# Editing an antibody Fv against an FHA domain-containing protein

The starting design is an antibody Fv set against an FHA domain-containing protein from Pseudomonadota, mostly over the target's loops. All structures and outcomes here are computed rather than measured, so real binding may differ.

Target sequence: MASLSQLVDSVVVTTFEVDKPEVRVGRRADNDIRIDEISVSGHHALIECVANAYLEGTVDYYITDRSSTNGTFVNDLRISDRQRLNSGDRVRIGWNEFRFVDEDESAMEKTAYILD

Starting design: VH: DVQLQESGPSLVKPSQTLSLTCSVTGDISDDDYWSWIRKFPGNRLEYMGYVSDTGITFYNPSLKSRISITRDTSKNQYYLDLNSVTTEDTATYYCANNALDYWGQGTLVTVSA VL: DIVLTQSPATLSVTPGNSVSLSCRASQSVGQILHWYQQKSHESPRLLIKYASESVSGIPSRFSGSGSGTDFTLSINSVETEDFGMYFCQQGYQPLFTFGGGTKLEIK

Predicted complex (target, then binder):
Amino acid sequence: MASLSQLVDSVVVTTFEVDKPEVRVGRRADNDIRIDEISVSGHHALIECVANAYLEGTVDYYITDRSSTNGTFVNDLRISDRQRLNSGDRVRIGWNEFRFVDEDESAMEKTAYILD
Amino acid sequence: DVQLQESGPSLVKPSQTLSLTCSVTGDISDDDYWSWIRKFPGNRLEYMGYVSDTGITFYNPSLKSRISITRDTSKNQYYLDLNSVTTEDTATYYCANNALDYWGQGTLVTVSA
Amino acid sequence: DIVLTQSPATLSVTPGNSVSLSCRASQSVGQILHWYQQKSHESPRLLIKYASESVSGIPSRFSGSGSGTDFTLSINSVETEDFGMYFCQQGYQPLFTFGGGTKLEIK
């Protein structure tokens, strides 16, 4: 399970589920995650869920900017190519801040820490 | 690519309304919004505000009681109205696209009694 | 408001020398800082976008660096056509703001 939580002044105000192989993000109503705010392009970004070839039953998440006007940023860095999303990453879409959470990644990180 | 051109009067009297037109040609999309920026004598640039393709506006708070930015979608024209001008509103006025990478040529407006 | 402070206000240089122009933001703008050149009687011309990205048609002697609050525009081997005003602009959030400018002039 993964989610994208919108932040205002570091407080979560809305949470969107990332529950499809392709999750379209943008201002227009035909997106899966609609951010109805002028800084967001009509079709701004794409989040992809890809089955992990090495860890059965897990998925990896990627984000791509779709030639947006105001850009897509991961941890304050503008992305130009397909970018892997890790749990806890901050994502900026236009003027909107989000936190990405992947519950499976977080659980595996805790397990790996314990086994070390 | 887009091309932008400002038009309107070059001289306005104090207390009147400054009215300018931005004419846009080229590739226009639903994602576009159109900005007005002005440059004062002494080279200070001030962002004035924008209007979106659907009529959504943003105004610089220092101007919000005096500014109106509107559009005519049938003409691809975007209008700036600045009410109750003073000599401090003397500036070169530019329109620009949302990324601020295409600018009009600018029009000097002098506010003088 | 996000205040952008440019220094120096005026920079006198002999053509052929290299210069650096500073822009500092009152709060972090990430990489969303752009540089413009404006010559007399011309519109602003975008030189560098997103702190360091090149712009098509701009000479390679222009480069940018920085992130967060501290940004630099570098002009390697200044040419006579480079004299004029230089502005930084943050696109991080509205109200969008510009720096006060640096005037580049012949020494």

Numbering is sequential along each chain. H: and L: mark the binder's heavy and light chains, and residues without a prefix are the target's.

On the heavy side, H:D30 and H:D31 form salt bridges with R28 and R27 respectively, H:Y50 and H:S52 rest against I38, and H:Y50 also reaches W95. On the light side, L:I32 and L:Y50 meet F73, while L:Q31, L:Y50 and L:E53 gather around R78. From CDR-L3, L:Y92 engages R92, and L:P94 and L:F96 lie against W95.

## 1. L:I32F

The L:I32F variant shows reduced predicted binding compared with the starting design. The isoleucine in CDR-L1 packs against F73, a strand residue, whereas the phenylalanine version has no reliable pose. A rigid ring may be too bulky here, though there are no new contacts to confirm that. The isoleucine stays.

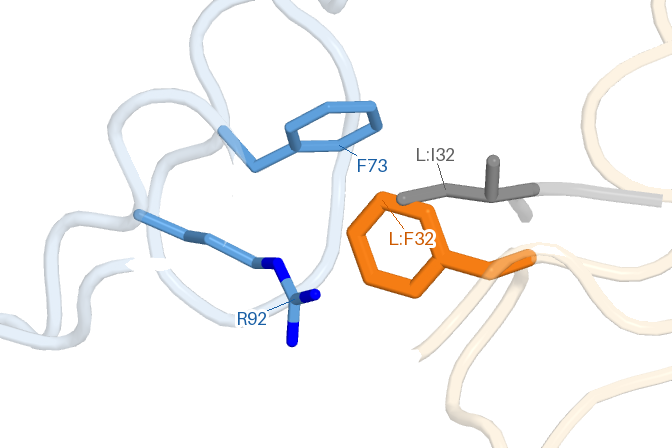
L:I32F near F73 and R92, with the old side chain in gray, the new one in orange and target residues in blue. These views use one predicted model apiece and draw its polar contacts as dashes; the text goes by what most predictions agree on, which may be fewer bonds.

## 2. L:Y92F

If you make L:Y92F, predicted binding goes down. This CDR-L3 tyrosine lies against R92 and hydrogen bonds to it through both backbone and side chain. Phenylalanine removes the hydroxyl without adding any surface in return, which may be the cost, but the variant's placement is too uncertain to tell. The edit is dropped.

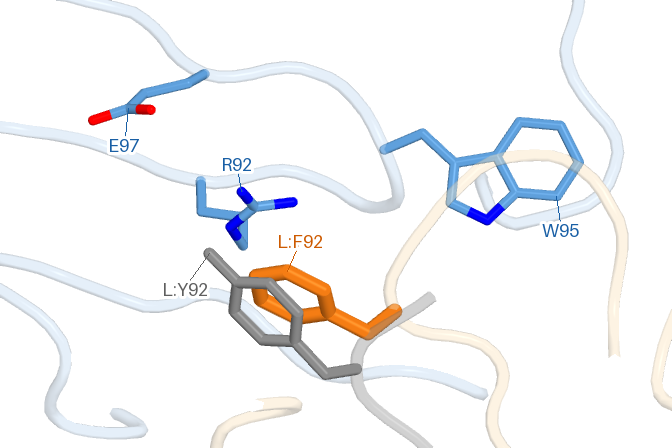
L:Y92F with target residues R92, W95 and E97.

## 3. L:Y50F

L:Y50F leaves the Fv a stronger predicted binder. In CDR-L2, both the old ring and the new one pack against F73 and R78, so the contacts alone don't explain the gain. Possibly the hydroxyl pays more for leaving water than it recovers at the interface. This becomes the best design so far.

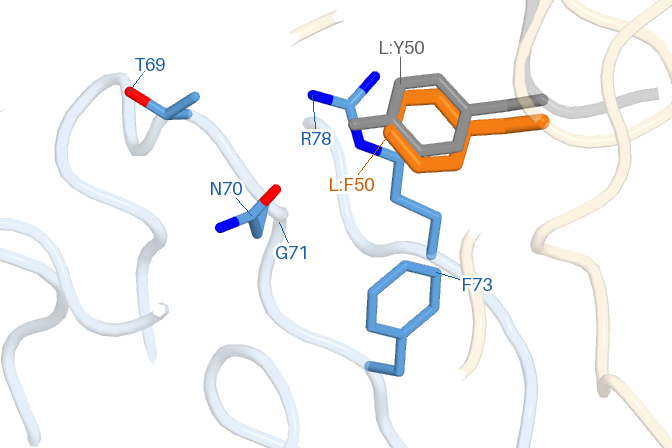
L:Y50F with target residues T69, N70, G71, F73 and R78.

## 4. L:I32N/L:Y92W/L:P94E

The L:I32N/L:Y92W/L:P94E variant's affinity is estimated to be much higher than that of the best design so far. L:N32 keeps the isoleucine's contact with F73 but loses one with R92. L:W92 gives up the tyrosine's side-chain hydrogen bonds to R92 and E97, keeps the backbone bond to R92, and spreads across F73, D76 and R92. L:E94 rests on W95 as the proline did, although it brings a negative charge near E37.

Nearby, L:Q31 gains a backbone-to-backbone hydrogen bond with D76, L:F50 reaches G71, and the L:G91 backbone bonds to W95, while H:Y50 loses touch with W95. The broad indole is a plausible contributor, but no edit can be credited separately. All three carry forward.

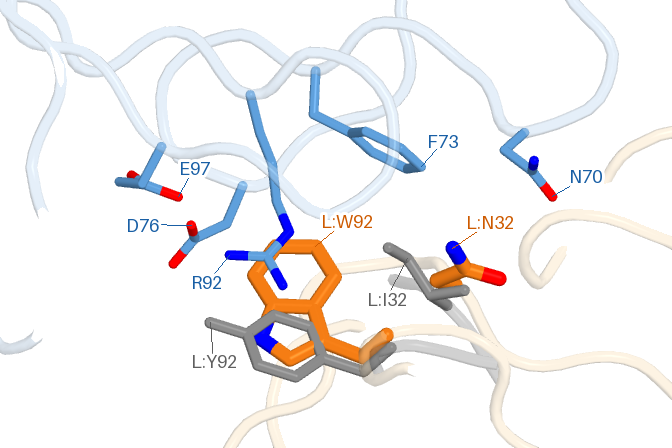
L:Y92W and L:I32N with target residues N70, F73, D76, R92 and E97.

## 5. L:G30Y

The L:G30Y variant shows sharply reduced predicted binding. The CDR-L1 glycine only grazes D76, and tyrosine makes fuller contact with it. However, L:Q31 loses its backbone bond to D76, L:N32 leaves F73, and H:D31 comes off S41. New contacts from H:D31 to R27 and H:S52 to I38 don't make up for this. The loop probably needs glycine's small size or backbone freedom to sit well, and glycine is kept.

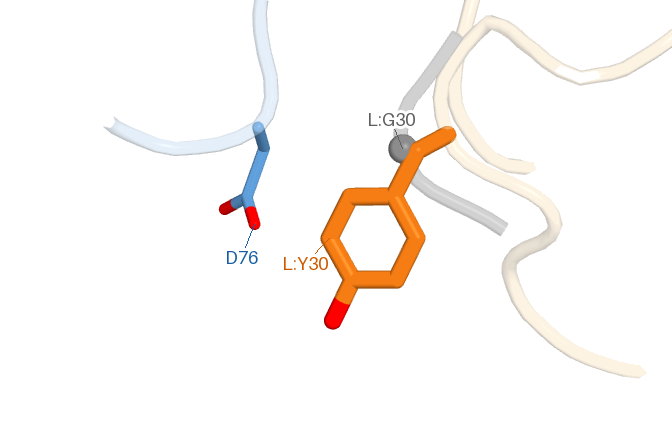
L:G30Y with target residue D76.

## 6. H:Y50D

If you make H:Y50D, predicted binding drops steeply. The CDR-H2 tyrosine packs against I38, and with aspartate the complex has no dependable pose. A short, charged side chain is presumably a poor cover for an exposed hydrophobic residue. The edit is discarded.

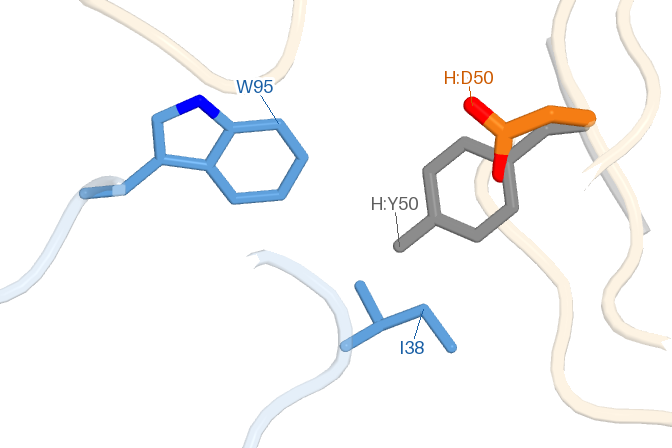
H:Y50D with I38 and W95, with the variant laid onto the earlier design's pose.

## 7. H:Y50I

H:Y50I leaves the Fv a weaker predicted binder. Isoleucine only brushes I38, where tyrosine sits firmly against it, and the design falls behind even though H:S52 now packs on I38 and H:Y33 hydrogen bonds to R27. The loss is smaller than with aspartate, suggesting that nonpolar character helps but the ring's reach matters too. Tyrosine stays.

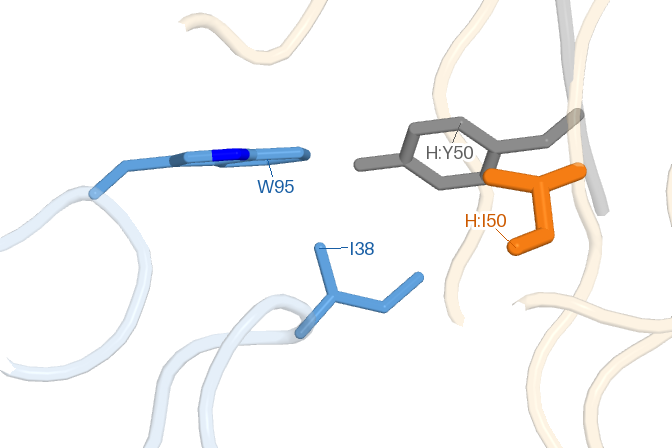
H:Y50I with target residues I38 and W95.

## 8. H:Y33D

The H:Y33D variant's affinity is estimated to be far below that of the best design so far. This CDR-H1 tyrosine also lies against I38, and its replacement leaves no trustworthy pose. As at H:Y50, the likely problem is trading a broad ring for a charge beside a hydrophobic side chain. The edit is not kept.

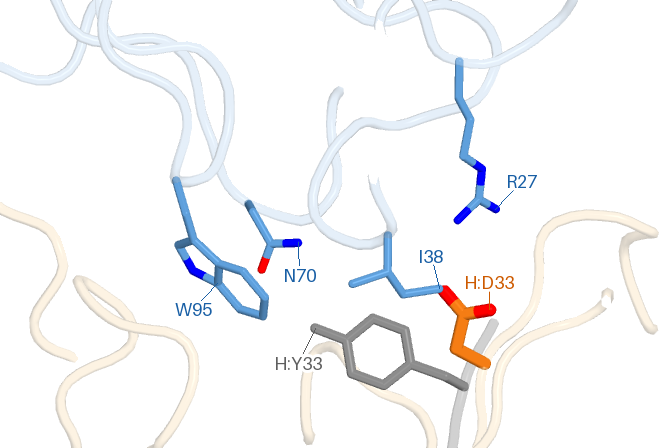
H:Y33D with target residues R27, I38, N70 and W95.

## 9. L:F50H

The L:F50H variant shows much weaker predicted binding. By now L:F50 touches N70, G71, F73 and R78. Histidine adds a hydrogen bond to R78 and still packs against it, but loses the others. The smaller, more polar ring appears to trade a broad fit for a single partner, so phenylalanine remains.

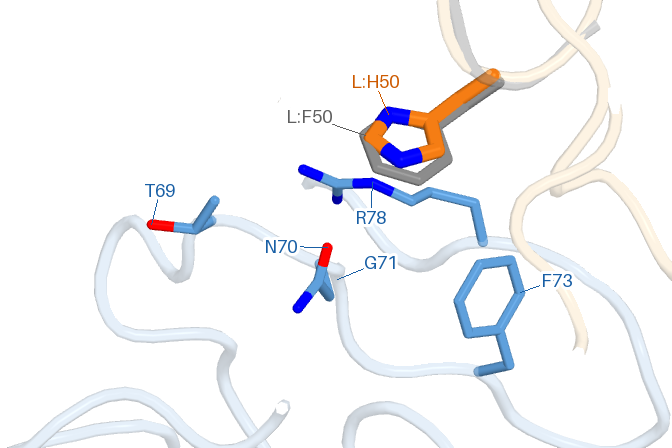
L:F50H with target residues T69, N70, G71, F73 and R78.

## 10. L:F50Y

If you make L:F50Y, restoring the original residue, predicted binding falls a long way. Tyrosine keeps F73 and R78 and hydrogen bonds to the T69 backbone, and H:Y50 regains W95, but the packing on N70 and G71 is gone. Together with candidates 3 and 9, this suggests that a nonpolar ring lying close to that loop is worth more than an extra hydrogen bond. Phenylalanine is retained.

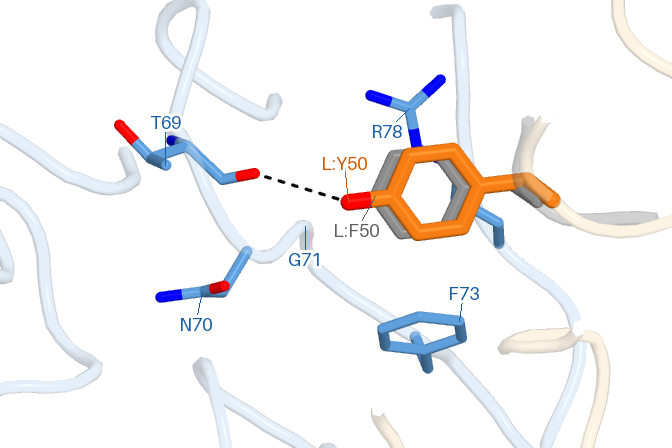
L:F50Y with target residues T69, N70, G71, F73 and R78.

## 11. H:S52T/L:G30N/L:Q31N

H:S52T/L:G30N/L:Q31N leaves the Fv a much weaker predicted binder. Beforehand, H:S52 and L:G30 only skim I38 and D76 respectively, while L:Q31 packs on L77 and R78 and hydrogen bonds to the backbones of D76 and R78. The variant cannot be placed with confidence. Shortening the glutamine or replacing the glycine could unsettle CDR-L1, but the threonine may also contribute. None of the edits carries forward.

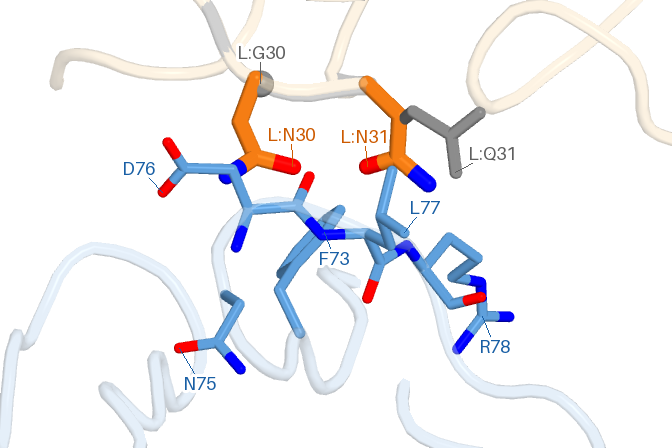
L:Q31N and L:G30N with F73, N75, D76, L77 and R78, with the variant laid onto the earlier design's pose.

## 12. L:F96S

The L:F96S variant's affinity is estimated to be higher than that of the best design so far. The CDR-L3 phenylalanine packs against W95, whereas serine makes no consistent target contact. Meanwhile, H:Y50 recovers its contact with W95, so removing the ring may let the heavy chain settle closer. That contact also returns in candidate 10 without rescuing it, so it is no guarantee by itself. L:F96S is carried forward.

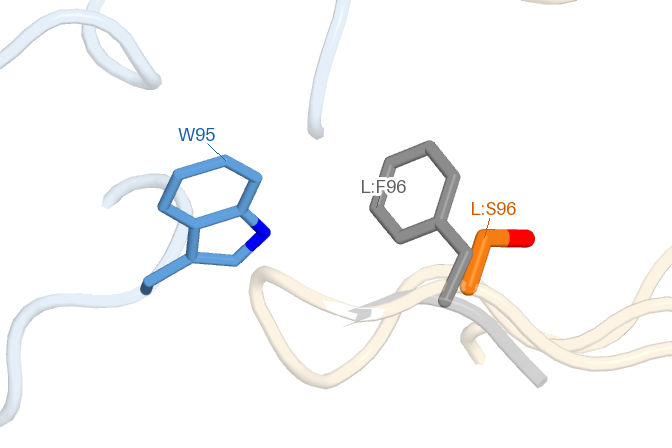
L:F96S with target residue W95.

## 13. L:Q93V

The L:Q93V variant shows essentially unchanged predicted binding. The CDR-L3 glutamine makes only glancing contact with W95, and valine does the same with R92 and W95. Neither side chain seems to contribute much, and glutamine stays.

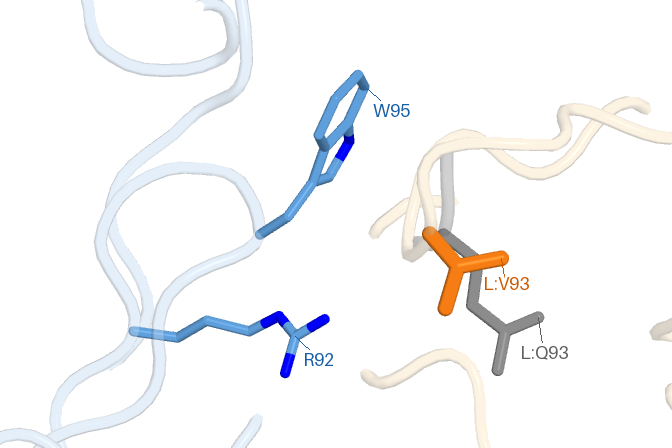
L:Q93V with target residues R92 and W95.

## 14. L:W92D

If you make L:W92D, predicted binding goes down sharply. Aspartate keeps the backbone hydrogen bond to R92 and adds a salt bridge with it. It loses the indole's packing on F73, D76 and R92, however, and L:E53 stops packing against R78. Pairing charges with the arginine apparently cannot replace that much surface, so tryptophan is kept.

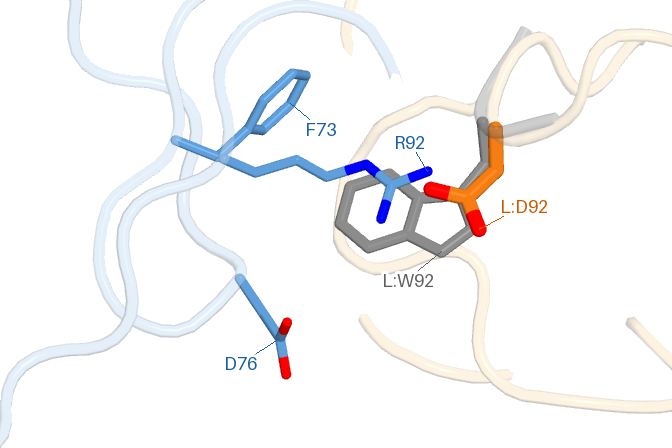
L:W92D with target residues F73, D76 and R92.

## 15. H:I56T

H:I56T leaves the Fv about as good a binder in the predictions. The CDR-H2 isoleucine just brushes R27, and threonine has no lasting target contact, as suits a position at the rim. H:D30 also loses its salt bridge with R28, with no clear overall cost. The edit is not adopted.

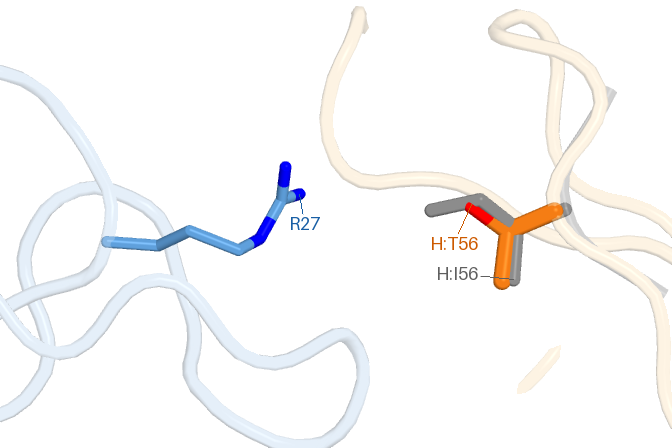
H:I56T with target residue R27.

## The resulting design and what the target wants

The best design overall is candidate 12, carrying L:I32N/L:Y50F/L:Y92W/L:P94E/L:F96S on an unchanged heavy chain. It is predicted to bind far better than the starting design, with a confidently modelled interface.

Final design: VH: DVQLQESGPSLVKPSQTLSLTCSVTGDISDDDYWSWIRKFPGNRLEYMGYVSDTGITFYNPSLKSRISITRDTSKNQYYLDLNSVTTEDTATYYCANNALDYWGQGTLVTVSA VL: DIVLTQSPATLSVTPGNSVSLSCRASQSVGQNLHWYQQKSHESPRLLIKFASESVSGIPSRFSGSGSGTDFTLSINSVETEDFGMYFCQQGWQELSTFGGGTKLEIK

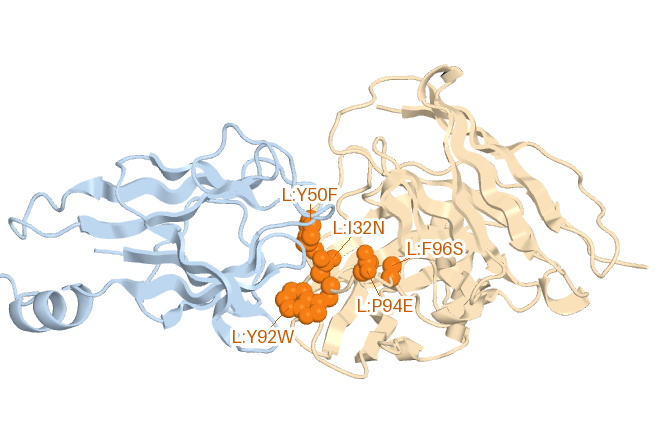
The whole final complex, with the target in pale blue, the binder in pale orange and side chains that differ from the start as orange spheres.

The predictions favor broad aromatic side chains at the main contacts: L:F50 against N70, G71, F73 and R78, L:W92 across F73, D76 and R92, and H:Y33 and H:Y50 over I38. Near W95 they prefer the small L:S96 to phenylalanine, with H:Y50 supplying an aromatic contact.

They also favor keeping CDR-L1 as L:G30, L:Q31 and L:N32, with the glutamine bonded to the target's backbone, although L:N32 and L:E94 are supported only as part of a combined edit. Salt bridges from L:E53 to R78 and H:D30 to R28 accompany this packing, though the latter looks dispensable. L:Q93 and H:I56 tolerate the swaps tried.

Avoid bulky rings in place of L:G30 or L:N32, a more polar ring in place of L:F50, and aspartate in place of the main aromatics. In these predictions, a new hydrogen bond or salt bridge does not by itself repay the loss of a well-fitted ring.